Interviewer: Let's begin with the two chains. The target is an HDOD domain-containing protein from Spirochaetota, and the sequence may be one domain of it.
Target: MGSYARHIHNLQVNPSIAAKVLAMLEKQDFSFSALEEVIRPDPGLTAKILRIANSALYARQNKVAKLQTAITMLGVNTIKNLVILVTGSSLFKSNWDSPFYAVFWRHSLASAFLSKSLAARTRNPAIAEEAFVAGLLHNIGQVALFLDGPDRYEGILARAIREGRRIGSLEREAYGTDHKEIGNEVLSSWNFPEVYPDVAREHGNDNITSNHKVVVVLCSVADFIASNWFIHAEAPKPFSLLAPSLEYLGMDEAALEAWQTEYRAVLEKDPLYLECQNLIKG
Starting binder: MPLTREEARALKRKAFRGEITDADVERLLDGYDTTQDESLQDLIYFILFFAKNNGFRNDRLERFFR

Backbone model:
Amino acid sequence: MGSYARHIHNLQVNPSIAAKVLAMLEKQDFSFSALEEVIRPDPGLTAKILRIANSALYARQNKVAKLQTAITMLGVNTIKNLVILVTGSSLFKSNWDSPFYAVFWRHSLASAFLSKSLAARTRNPAIAEEAFVAGLLHNIGQVALFLDGPDRYEGILARAIREGRRIGSLEREAYGTDHKEIGNEVLSSWNFPEVYPDVAREHGNDNITSNHKVVVVLCSVADFIASNWFIHAEAPKPFSLLAPSLEYLGMDEAALEAWQTEYRAVLEKDPLYLECQNLIKG
Amino acid sequence: MPLTREEARALKRKAFRGEITDADVERLLDGYDTTQDESLQDLIYFILFFAKNNGFRNDRLERFFR
Repeated sequence: MGSYARHIHNLQVNPSIAAKVLAMLEKQDFSFSALEEVIRPDPGLTAKILRIANSALYARQNKVAKLQTAITMLGVNTIKNLVILVTGSSLFKSNWDSPFYAVFWRHSLASAFLSKSLAARTRNPAIAEEAFVAGLLHNIGQVALFLDGPDRYEGILARAIREGRRIGSLEREAYGTDHKEIGNEVLSSWNFPEVYPDVAREHGNDNITSNHKVVVVLCSVADFIASNWFIHAEAPKPFSLLAPSLEYLGMDEAALEAWQTEYRAVLEKDPLYLECQNLIKG
Repeated sequence: MPLTREEARALKRKAFRGEITDADVERLLDGYDTTQDESLQDLIYFILFFAKNNGFRNDRLERFFR
């Protein structure tokens, strides 16, 4: 655990239920009954899931008291995404009242949806759920660094944006490590499936050593797009920088550009996406 | 009067709540220009970046990010 123990301790969450839930949701034929048994020790999770589901079912409809009823009303895929988002958001243990969490969550939420949709778009539907979870969790190391010194970390973010520098170099100057290394260590120490620590460590890298390369590349492209949407909105980075990733995925640059424009419009109307934008408050 | 770190933190919270005003943004921009504290300058930049990216419109703020 070495020099990272304090950063992990700063998160101050019990990850065991979340790790089990997220591992279950990767499976094609998981059971919602089994899911309810896993989350039963934390009744707040079930209550939050149902609260968001009821908001997404439109305020004028009868309230849903059971998870199975919500599945009937919204569909299995929608409820699976919601469970992942609520469960995953609990791992960030936000100190609301900070713009960091709003920026972080908006990017992470978009990355999750982008990664999953891109998996389907690139004919990788079997890993769509892994891509969704990986996209959500890929920057968890930023939360650990932020909690160590909120003003300091926000300053590092500001400098990275202002100077056009990679945030990892600034993190290494300040902490002797970066959010990718910390994210890998956090998720590994929590016994998350190997794909999630791997994506945390390698997203955006030119050289990918993970056995889960497809998921790493999907999340790297999603991360790039989400950054263009929310960080580089005034001067989006050219998709030509993704050429090796797109070649690997079998997708050309023009197709990516057209798809992400259309998908953004679809996502901005998605009731789950809209309701979940406020799941984590700073 | 120089912008203090405590004042900047209060403006940061105000920005997060969506309550930031033109006067607040002008105060931050003036503080950015005049402070010699690099870490305070970074904090001010982050607040301004957040306000702009959440749709706050101000002519001077637009020029700042041009």

Interviewer: How does the starting design sit on the target?

Designer: It is a minibinder of 66 residues, and two of its helices do most of the work. On helix 3, Tyr45, Phe46, Phe49 and Phe50 lie against a greasy stretch of the target that includes Pro99, Phe100, Ala102, Leu157, Ala158, Ile161 and Ile231. Charges surround that patch. The binder's Arg9 and Lys12, on helix 1, pair with the target's Asp151, and Lys12 also pairs with Glu154. The binder's Asp42 faces the target's Arg159 and Arg162, while its Lys52 faces Glu234. Phe16, on helix 1, rests on Asp97, Ser98 and Pro99.

Interviewer: And how solid is all this?

Designer: Every structure and every outcome we discuss is computed; none of it is measured. Whether any of these designs really binds is unknown.

Interviewer: The first mutation is p.Phe49Trp. What does Phe49 do beforehand?

Designer: It sits on helix 3 and packs against the target's Ile161 and Ile231. The tryptophan design outperforms the start in silico, so it becomes the reference. Trp49 keeps both isoleucines and adds Val103. The likely reason is size: a larger aromatic side chain covers more of a hydrophobic surface. Some neighboring contacts disappear, including the salt bridge from the binder's Glu38 to Arg159, but the predicted balance is still favorable.

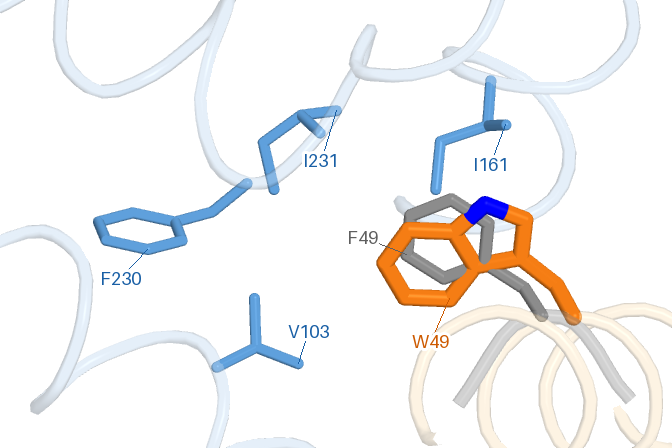
Close-up of p.Phe49Trp, with the old side chain in gray, the new one in orange and the target's Val103, Ile161, Phe230 and Ile231 in blue. Throughout, dashed lines are the polar contacts of just the one model drawn; the text goes by what most predictions agree on, which may be fewer bonds.

Interviewer: Next is another tryptophan on helix 3, p.Leu43Trp.

Designer: Leu43 lies toward the acidic side of the site, where it packs on the target's Asp151. With tryptophan there, predicted affinity falls, and the reference stays. That is a puzzle, because Trp43 still packs on Asp151 and gains a hydrogen bond to Glu154. The binder's Arg9 does lose its packing on Asp151, but the contacts do not really explain the result.

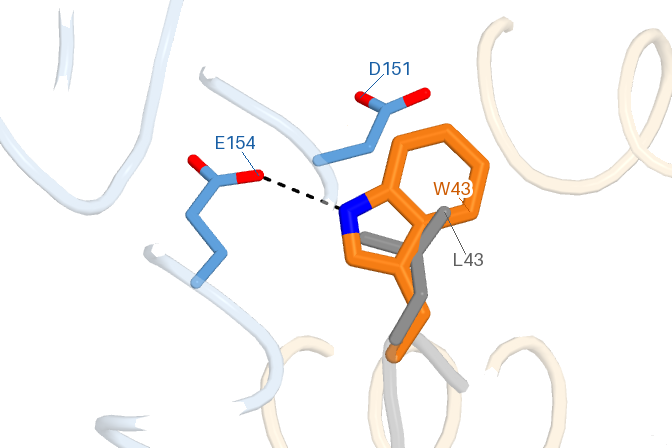
Close-up of p.Leu43Trp beside the target's Asp151 and Glu154.

Interviewer: The next design carries two mutations, p.Arg9Asp + p.Asn53Asp. What is at stake at each position?

Designer: Arg9, on helix 1, packs on the target's Asp151 and forms a salt bridge with it. Asn53, toward the end of helix 3, hydrogen-bonds to the backbone of Phe230. The pair underperforms the reference in silico. Asp9 now places a negative charge near Asp151, which is also negative, and that repulsion is a reasonable suspect. Asp53 exchanges its hydrogen bond for a salt bridge with the target's Arg106. Since the two mutations come together, neither can be blamed outright.

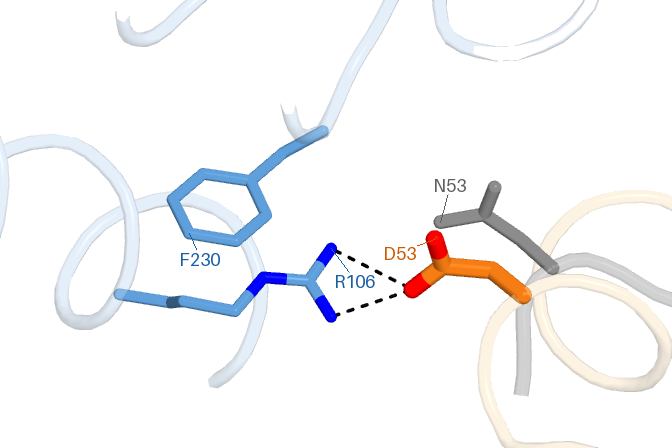
Close-up of p.Asn53Asp, one of the two mutations, with the target's Arg106 and Phe230.

Interviewer: Now a single mutation, p.Phe50Lys.

Designer: Phe50 is in the greasy part of helix 3, against the target's Pro99, Ala102 and Val103. Lysine there makes the design underperform by a wide margin, and the model no longer settles on a dependable placement for the binder. This is a clean comparison, with only one residue changed. The probable cause is that a charged side chain is a poor substitute for an aromatic one on a hydrophobic surface.

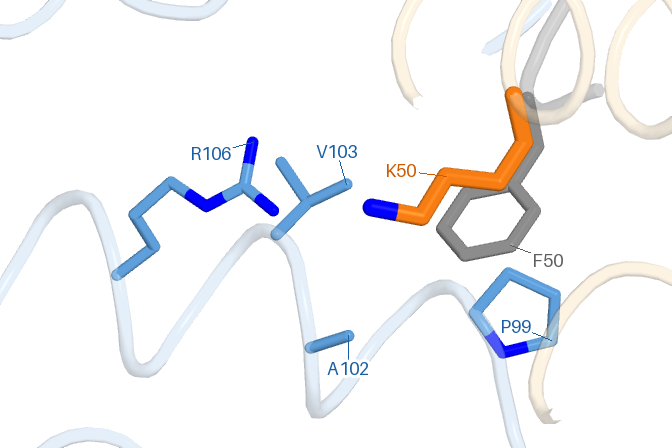
Close-up of p.Phe50Lys near the target's Pro99, Ala102, Val103 and Arg106.

Interviewer: What about p.Tyr32Trp + p.Tyr45Ser?

Designer: Tyr32, on helix 2, hydrogen-bonds to the target's Arg162. Tyr45, on helix 3, packs on Ala158 and on that same arginine. Predicted affinity falls for the pair, so the reference is unchanged. Trp32 finds no lasting partner on the target, and Ser45 keeps only a hydrogen bond to Arg162. Serine is small and polar, so lost packing at position 45 may contribute, but the design does not separate the two changes.

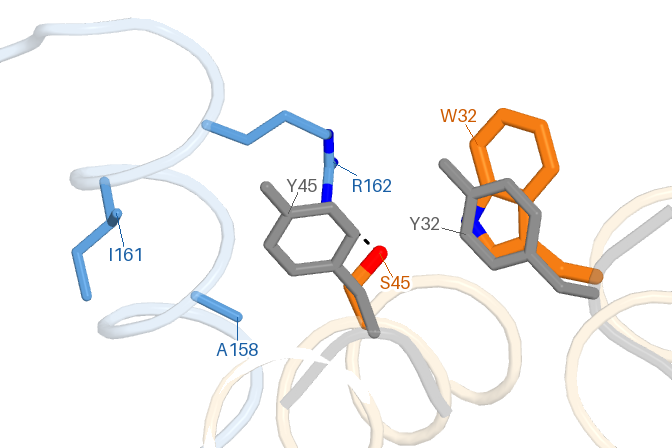
Close-up of p.Tyr32Trp and p.Tyr45Ser with the target's Ala158, Ile161 and Arg162.

Interviewer: Then three at once: p.Arg9Lys + p.Tyr45Leu + p.Phe50Tyr.

Designer: The old residues are familiar: Arg9 on Asp151, Tyr45 on Ala158 and Arg162, and Phe50 on Pro99, Ala102 and Val103. The triple underperforms heavily in silico. Yet much of the contact map survives. Lys9 keeps the salt bridge, Leu45 touches the same two residues, and Tyr50 loses only Ala102. One possibility is that the hydroxyl of Tyr50 is unwelcome in such greasy surroundings, but the contacts alone do not account for so large a drop, and no single mutation can be singled out.

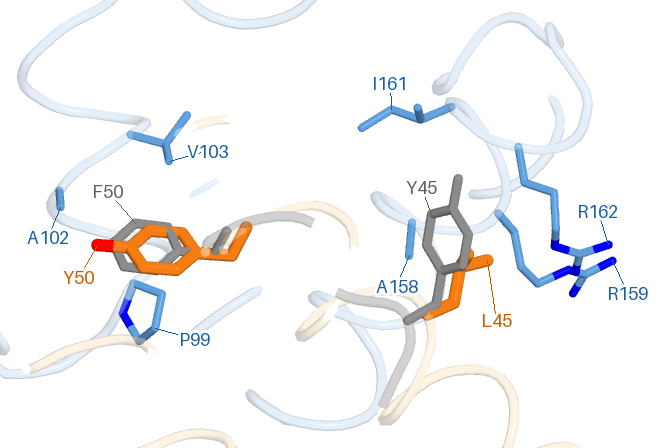
Close-up of p.Tyr45Leu and p.Phe50Tyr with target residues including Pro99, Ala102, Val103, Ala158, Ile161 and Arg162.

Interviewer: The next design is p.Asn53Ala + p.Glu62Asp.

Designer: Asn53 has its hydrogen bond to the backbone of the target's Phe230. Glu62, on helix 4, has no steady contact with the target. Predicted affinity is essentially level with the reference, which stays in place. Ala53 gives up the hydrogen bond and gains nothing itself, while Asp62 remains without a partner. Nearby, the binder's Asn54 picks up a hydrogen bond to Arg106, which may offset the loss.

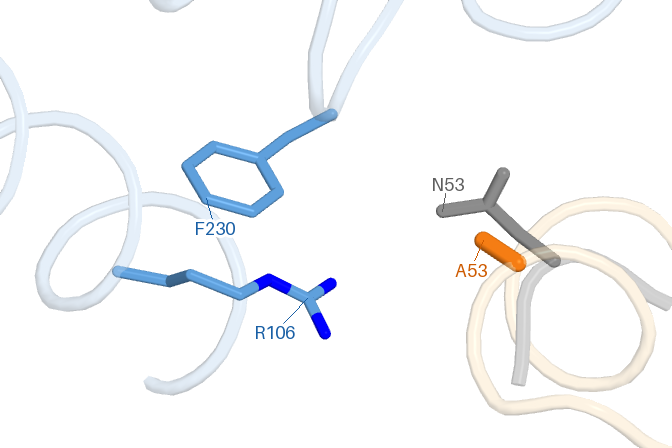
Close-up of p.Asn53Ala with the target's Arg106 and Phe230.

Interviewer: Another triple: p.Arg9Gly + p.Phe16His + p.Asp42Gly.

Designer: Arg9 pairs with Asp151. Phe16 packs on Asp97, Ser98, Pro99 and Ala102. Asp42 packs on Gly155 and Arg159 and forms a salt bridge with Arg162. This design falls far behind the reference in silico. His16 holds on to most of its surroundings and adds a hydrogen bond to the backbone of Ser98. Gly9 contacts nothing steadily, and Gly42 only grazes Gly155 and Ala158. Losing two charged side chains that face opposite charges is a plausible cause, although the three changes are not tested apart.

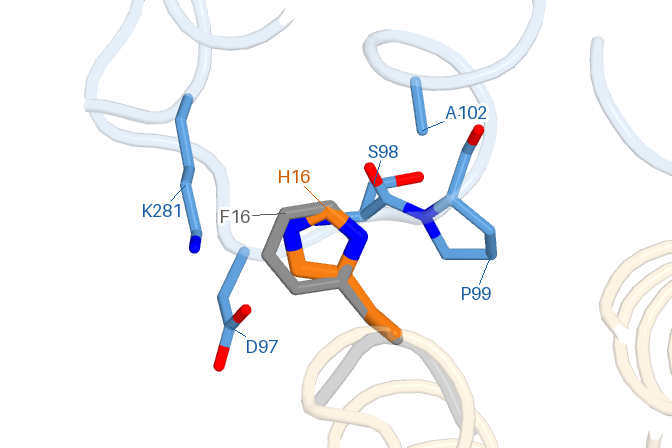
Close-up of p.Phe16His with the target's Asp97, Ser98, Pro99, Ala102 and Lys281.

Interviewer: Position 16 again, this time alone: p.Phe16Tyr.

Designer: The starting point is the same phenylalanine, resting on Asp97, Ser98, Pro99 and Ala102. The outcome is a tie, so the reference stays. Tyr16 packs on those same four residues. The ring is retained and the added hydroxyl gains no recorded partner, which fits a neutral result.

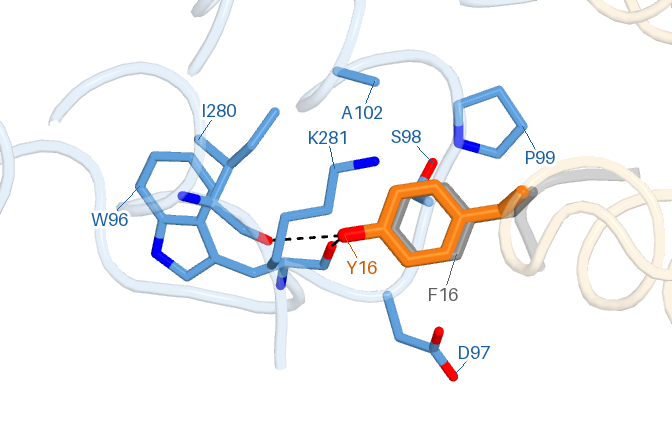
Close-up of p.Phe16Tyr with target residues including Trp96, Asp97, Ser98, Pro99 and Ala102.

Interviewer: Next come p.Arg9Tyr + p.Phe46Val + p.Asn53Gln.

Designer: Arg9 and Asn53 have the roles already described. Phe46, in the middle of helix 3, packs on the target's Pro99, Glu154, Leu157 and Ala158. The combination does far worse than the reference in silico. Tyr9 still packs on Asp151 and hydrogen-bonds to it, and Gln53 makes only slight contact around Phe230. Val46 loses Pro99 and touches its other neighbors only lightly. Valine is much smaller than phenylalanine, so a poorly filled space there is a fair guess, but not an isolated finding.

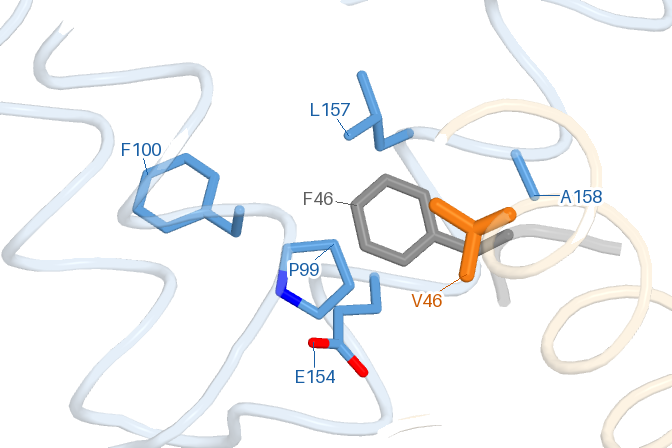
Close-up of p.Phe46Val with the target's Pro99, Phe100, Glu154, Leu157 and Ala158.

Interviewer: Then p.Tyr45Phe, which simply removes a hydroxyl.

Designer: Tyr45 packs on Ala158 and Arg162. Without the hydroxyl, predicted affinity holds steady, and the reference is kept. Phe45 touches both residues and also reaches Ile161. The aromatic ring seems to be the part that matters here, since removing the hydroxyl costs nothing noticeable.

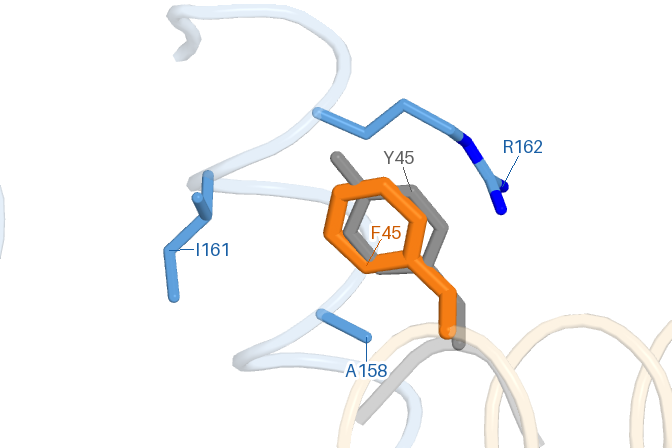
Close-up of p.Tyr45Phe with the target's Ala158, Ile161 and Arg162.

Interviewer: How about p.Asp42Phe + p.Leu43Lys?

Designer: Asp42 has its salt bridge with the target's Arg162, and Leu43 packs on Asp151. Together the mutations underperform in silico. Phe42 packs on Ala158, Arg159 and Arg162 but has no charge to offer those arginines, which may be part of the problem. Lys43 forms a salt bridge with Asp151. The pair alone cannot say which change weighs more.

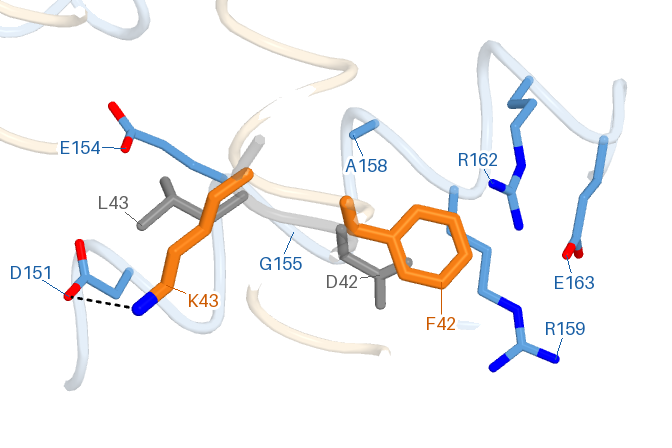
Close-up of p.Asp42Phe and p.Leu43Lys with target residues including Asp151, Gly155, Ala158, Arg159 and Arg162.

Interviewer: And p.Leu43Lys by itself?

Designer: Again, leucine packs on Asp151 beforehand. Predicted affinity falls with this single mutation too, so the lysine is unfavorable even with Asp42 in place. Lys43 keeps the packing and adds a salt bridge with Asp151, while the binder's Arg9 loses its own packing there. On paper that looks like a fair trade, and the contacts do not show why it fares worse.

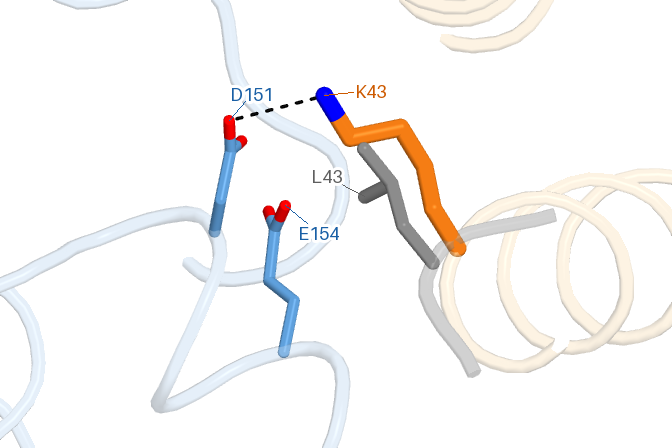
Close-up of p.Leu43Lys with the target's Asp151 and Glu154.

Interviewer: Now two aromatic swaps side by side, p.Tyr45Trp + p.Phe46Tyr.

Designer: Tyr45 packs on Ala158 and Arg162, and Phe46 on Pro99, Glu154, Leu157 and Ala158. This pair outperforms the reference in silico, and both mutations are carried forward. Trp45 keeps its two partners and adds Ile161, while Tyr46 keeps all four of its own. The hydrogen bond from the binder's Tyr32 to Arg162 disappears. Extra aromatic surface at position 45 may help, but Phe45 reaches the same residues without any gain, so the credit belongs to the pair.

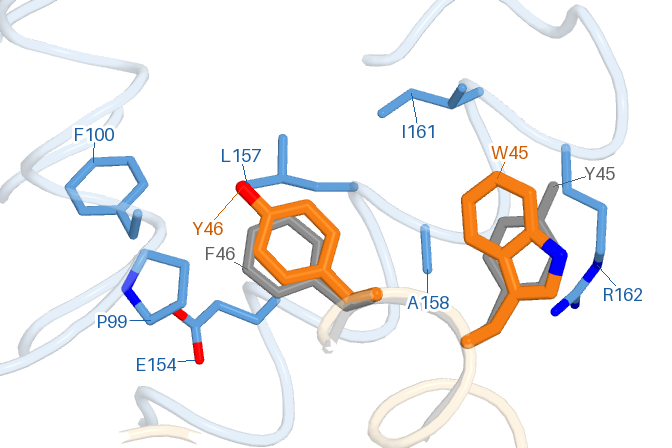
Close-up of p.Tyr45Trp and p.Phe46Tyr with target residues including Pro99, Glu154, Leu157, Ala158, Ile161 and Arg162.

Interviewer: Onto that new reference go p.Lys12Ala + p.Leu43Trp + p.Lys52Arg.

Designer: Lys12, on helix 1, packs on Pro99 and Glu154 and forms salt bridges with Asp151 and Glu154. Leu43 packs on Asp151, and Lys52 makes only faint contact with Glu234. The triple is predicted to beat the reference, and it takes over that role. Ala12 keeps Pro99 but gives up both salt bridges. Trp43 packs on Asp151 and Glu154 and hydrogen-bonds to the latter, and Arg52 forms a salt bridge with Glu234. The new contacts at 43 and 52 may outweigh what Lys12 loses. Tryptophan at 43 fares worse alone in the earlier background, so its value seems to depend on its surroundings.

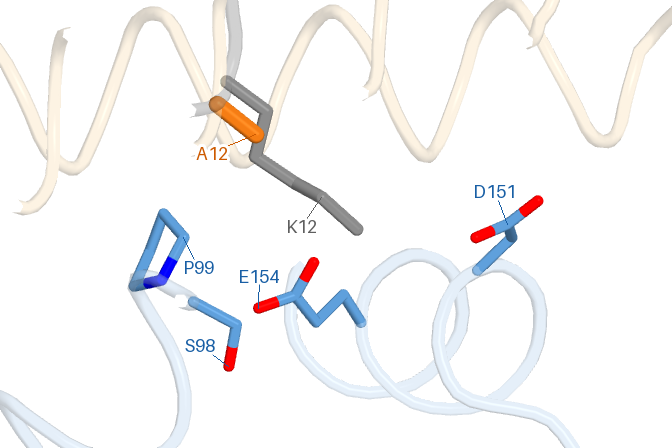
Close-up of p.Lys12Ala with the target's Ser98, Pro99, Asp151 and Glu154.

Interviewer: Back to position 16, with p.Phe16Ala.

Designer: Phe16 still packs on Asp97, Ser98, Pro99 and Ala102. Shrinking it to alanine leaves predicted affinity about where it is, and the reference does not change. Ala16 keeps every contact except Ala102. The ring apparently contributes little to the prediction, perhaps because the small side chain still meets most of the same surface.

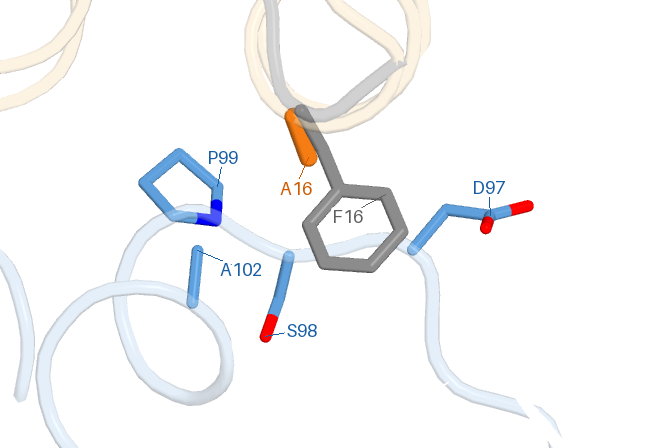
Close-up of p.Phe16Ala with the target's Asp97, Ser98, Pro99 and Ala102.

Interviewer: And p.Arg9Phe + p.Ala12Glu + p.Asp42Glu?

Designer: In this reference, Arg9 packs on the target's Trp96, Ala12 on Pro99, and Asp42 on Gly155 and Arg159, with its salt bridge to Arg162. The triple underperforms severely in silico, and the model gives no trustworthy placement, so there are no new contacts to interpret. Glu12 would bring negative charge toward the acidic Asp151 and Glu154, a likely source of trouble, but the three mutations are not separated.

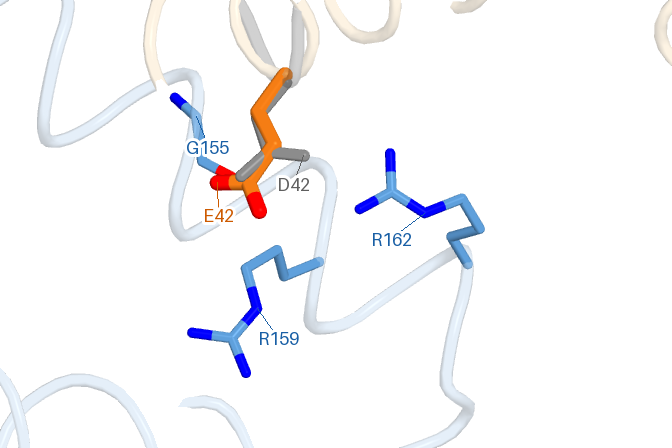
Close-up of p.Asp42Glu laid onto the earlier design's pose, with the target's Gly155, Arg159 and Arg162.

Interviewer: So which design stands as the overall best?

Designer: The one with p.Lys12Ala, p.Leu43Trp, p.Tyr45Trp, p.Phe46Tyr, p.Phe49Trp and p.Lys52Arg. It outperforms the starting design by a large margin in silico, and its predicted interface is confident.
Final binder: MPLTREEARALARKAFRGEITDADVERLLDGYDTTQDESLQDWIWYILWFARNNGFRNDRLERFFR

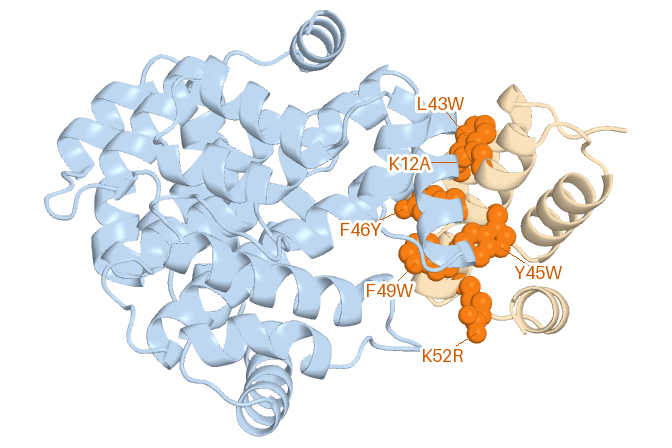
The whole final complex, with the target in pale blue, the binder in pale orange and the side chains that differ from the start as orange spheres.

Interviewer: What, then, does this target want from a binder?

Designer: Above all, the predictions favor a helix that lays aromatic side chains along the greasy patch. Position 49 favors tryptophan over phenylalanine, against Val103, Ile161 and Ile231. Position 50 favors phenylalanine, against Pro99, Ala102 and Val103. Lysine there is strongly unfavorable, and tyrosine appears only within a failing triple. Position 45 favors an aromatic ring: tyrosine and phenylalanine are equivalent, and tryptophan does well alongside Tyr46. Serine and leucine appear only in weaker combinations. Position 46 accepts tyrosine in that same pair, while valine is suspect but never tested alone.

Interviewer: And the charged rim?

Designer: Asp42 suits the target's Arg159 and Arg162. Every design that replaces it does worse, though always with other changes present. Near Asp151 and Glu154, added negative charge is best avoided, again a lesson from combinations. But positive charge is no guarantee: Lys43 fares worse even with a salt bridge, and losing Lys12 is tolerated within a successful triple. Trp43 and Arg52 belong to that triple, so their separate worth is open.

Interviewer: Where is there freedom?

Designer: Position 16 takes phenylalanine, tyrosine or alanine with little predicted difference. Asn53 also looks replaceable by alanine, at least alongside the change at 62. The broad lesson is to fill the hydrophobic center with aromatic rings, keep charge out of it, and not judge a mutation by its count of new polar contacts.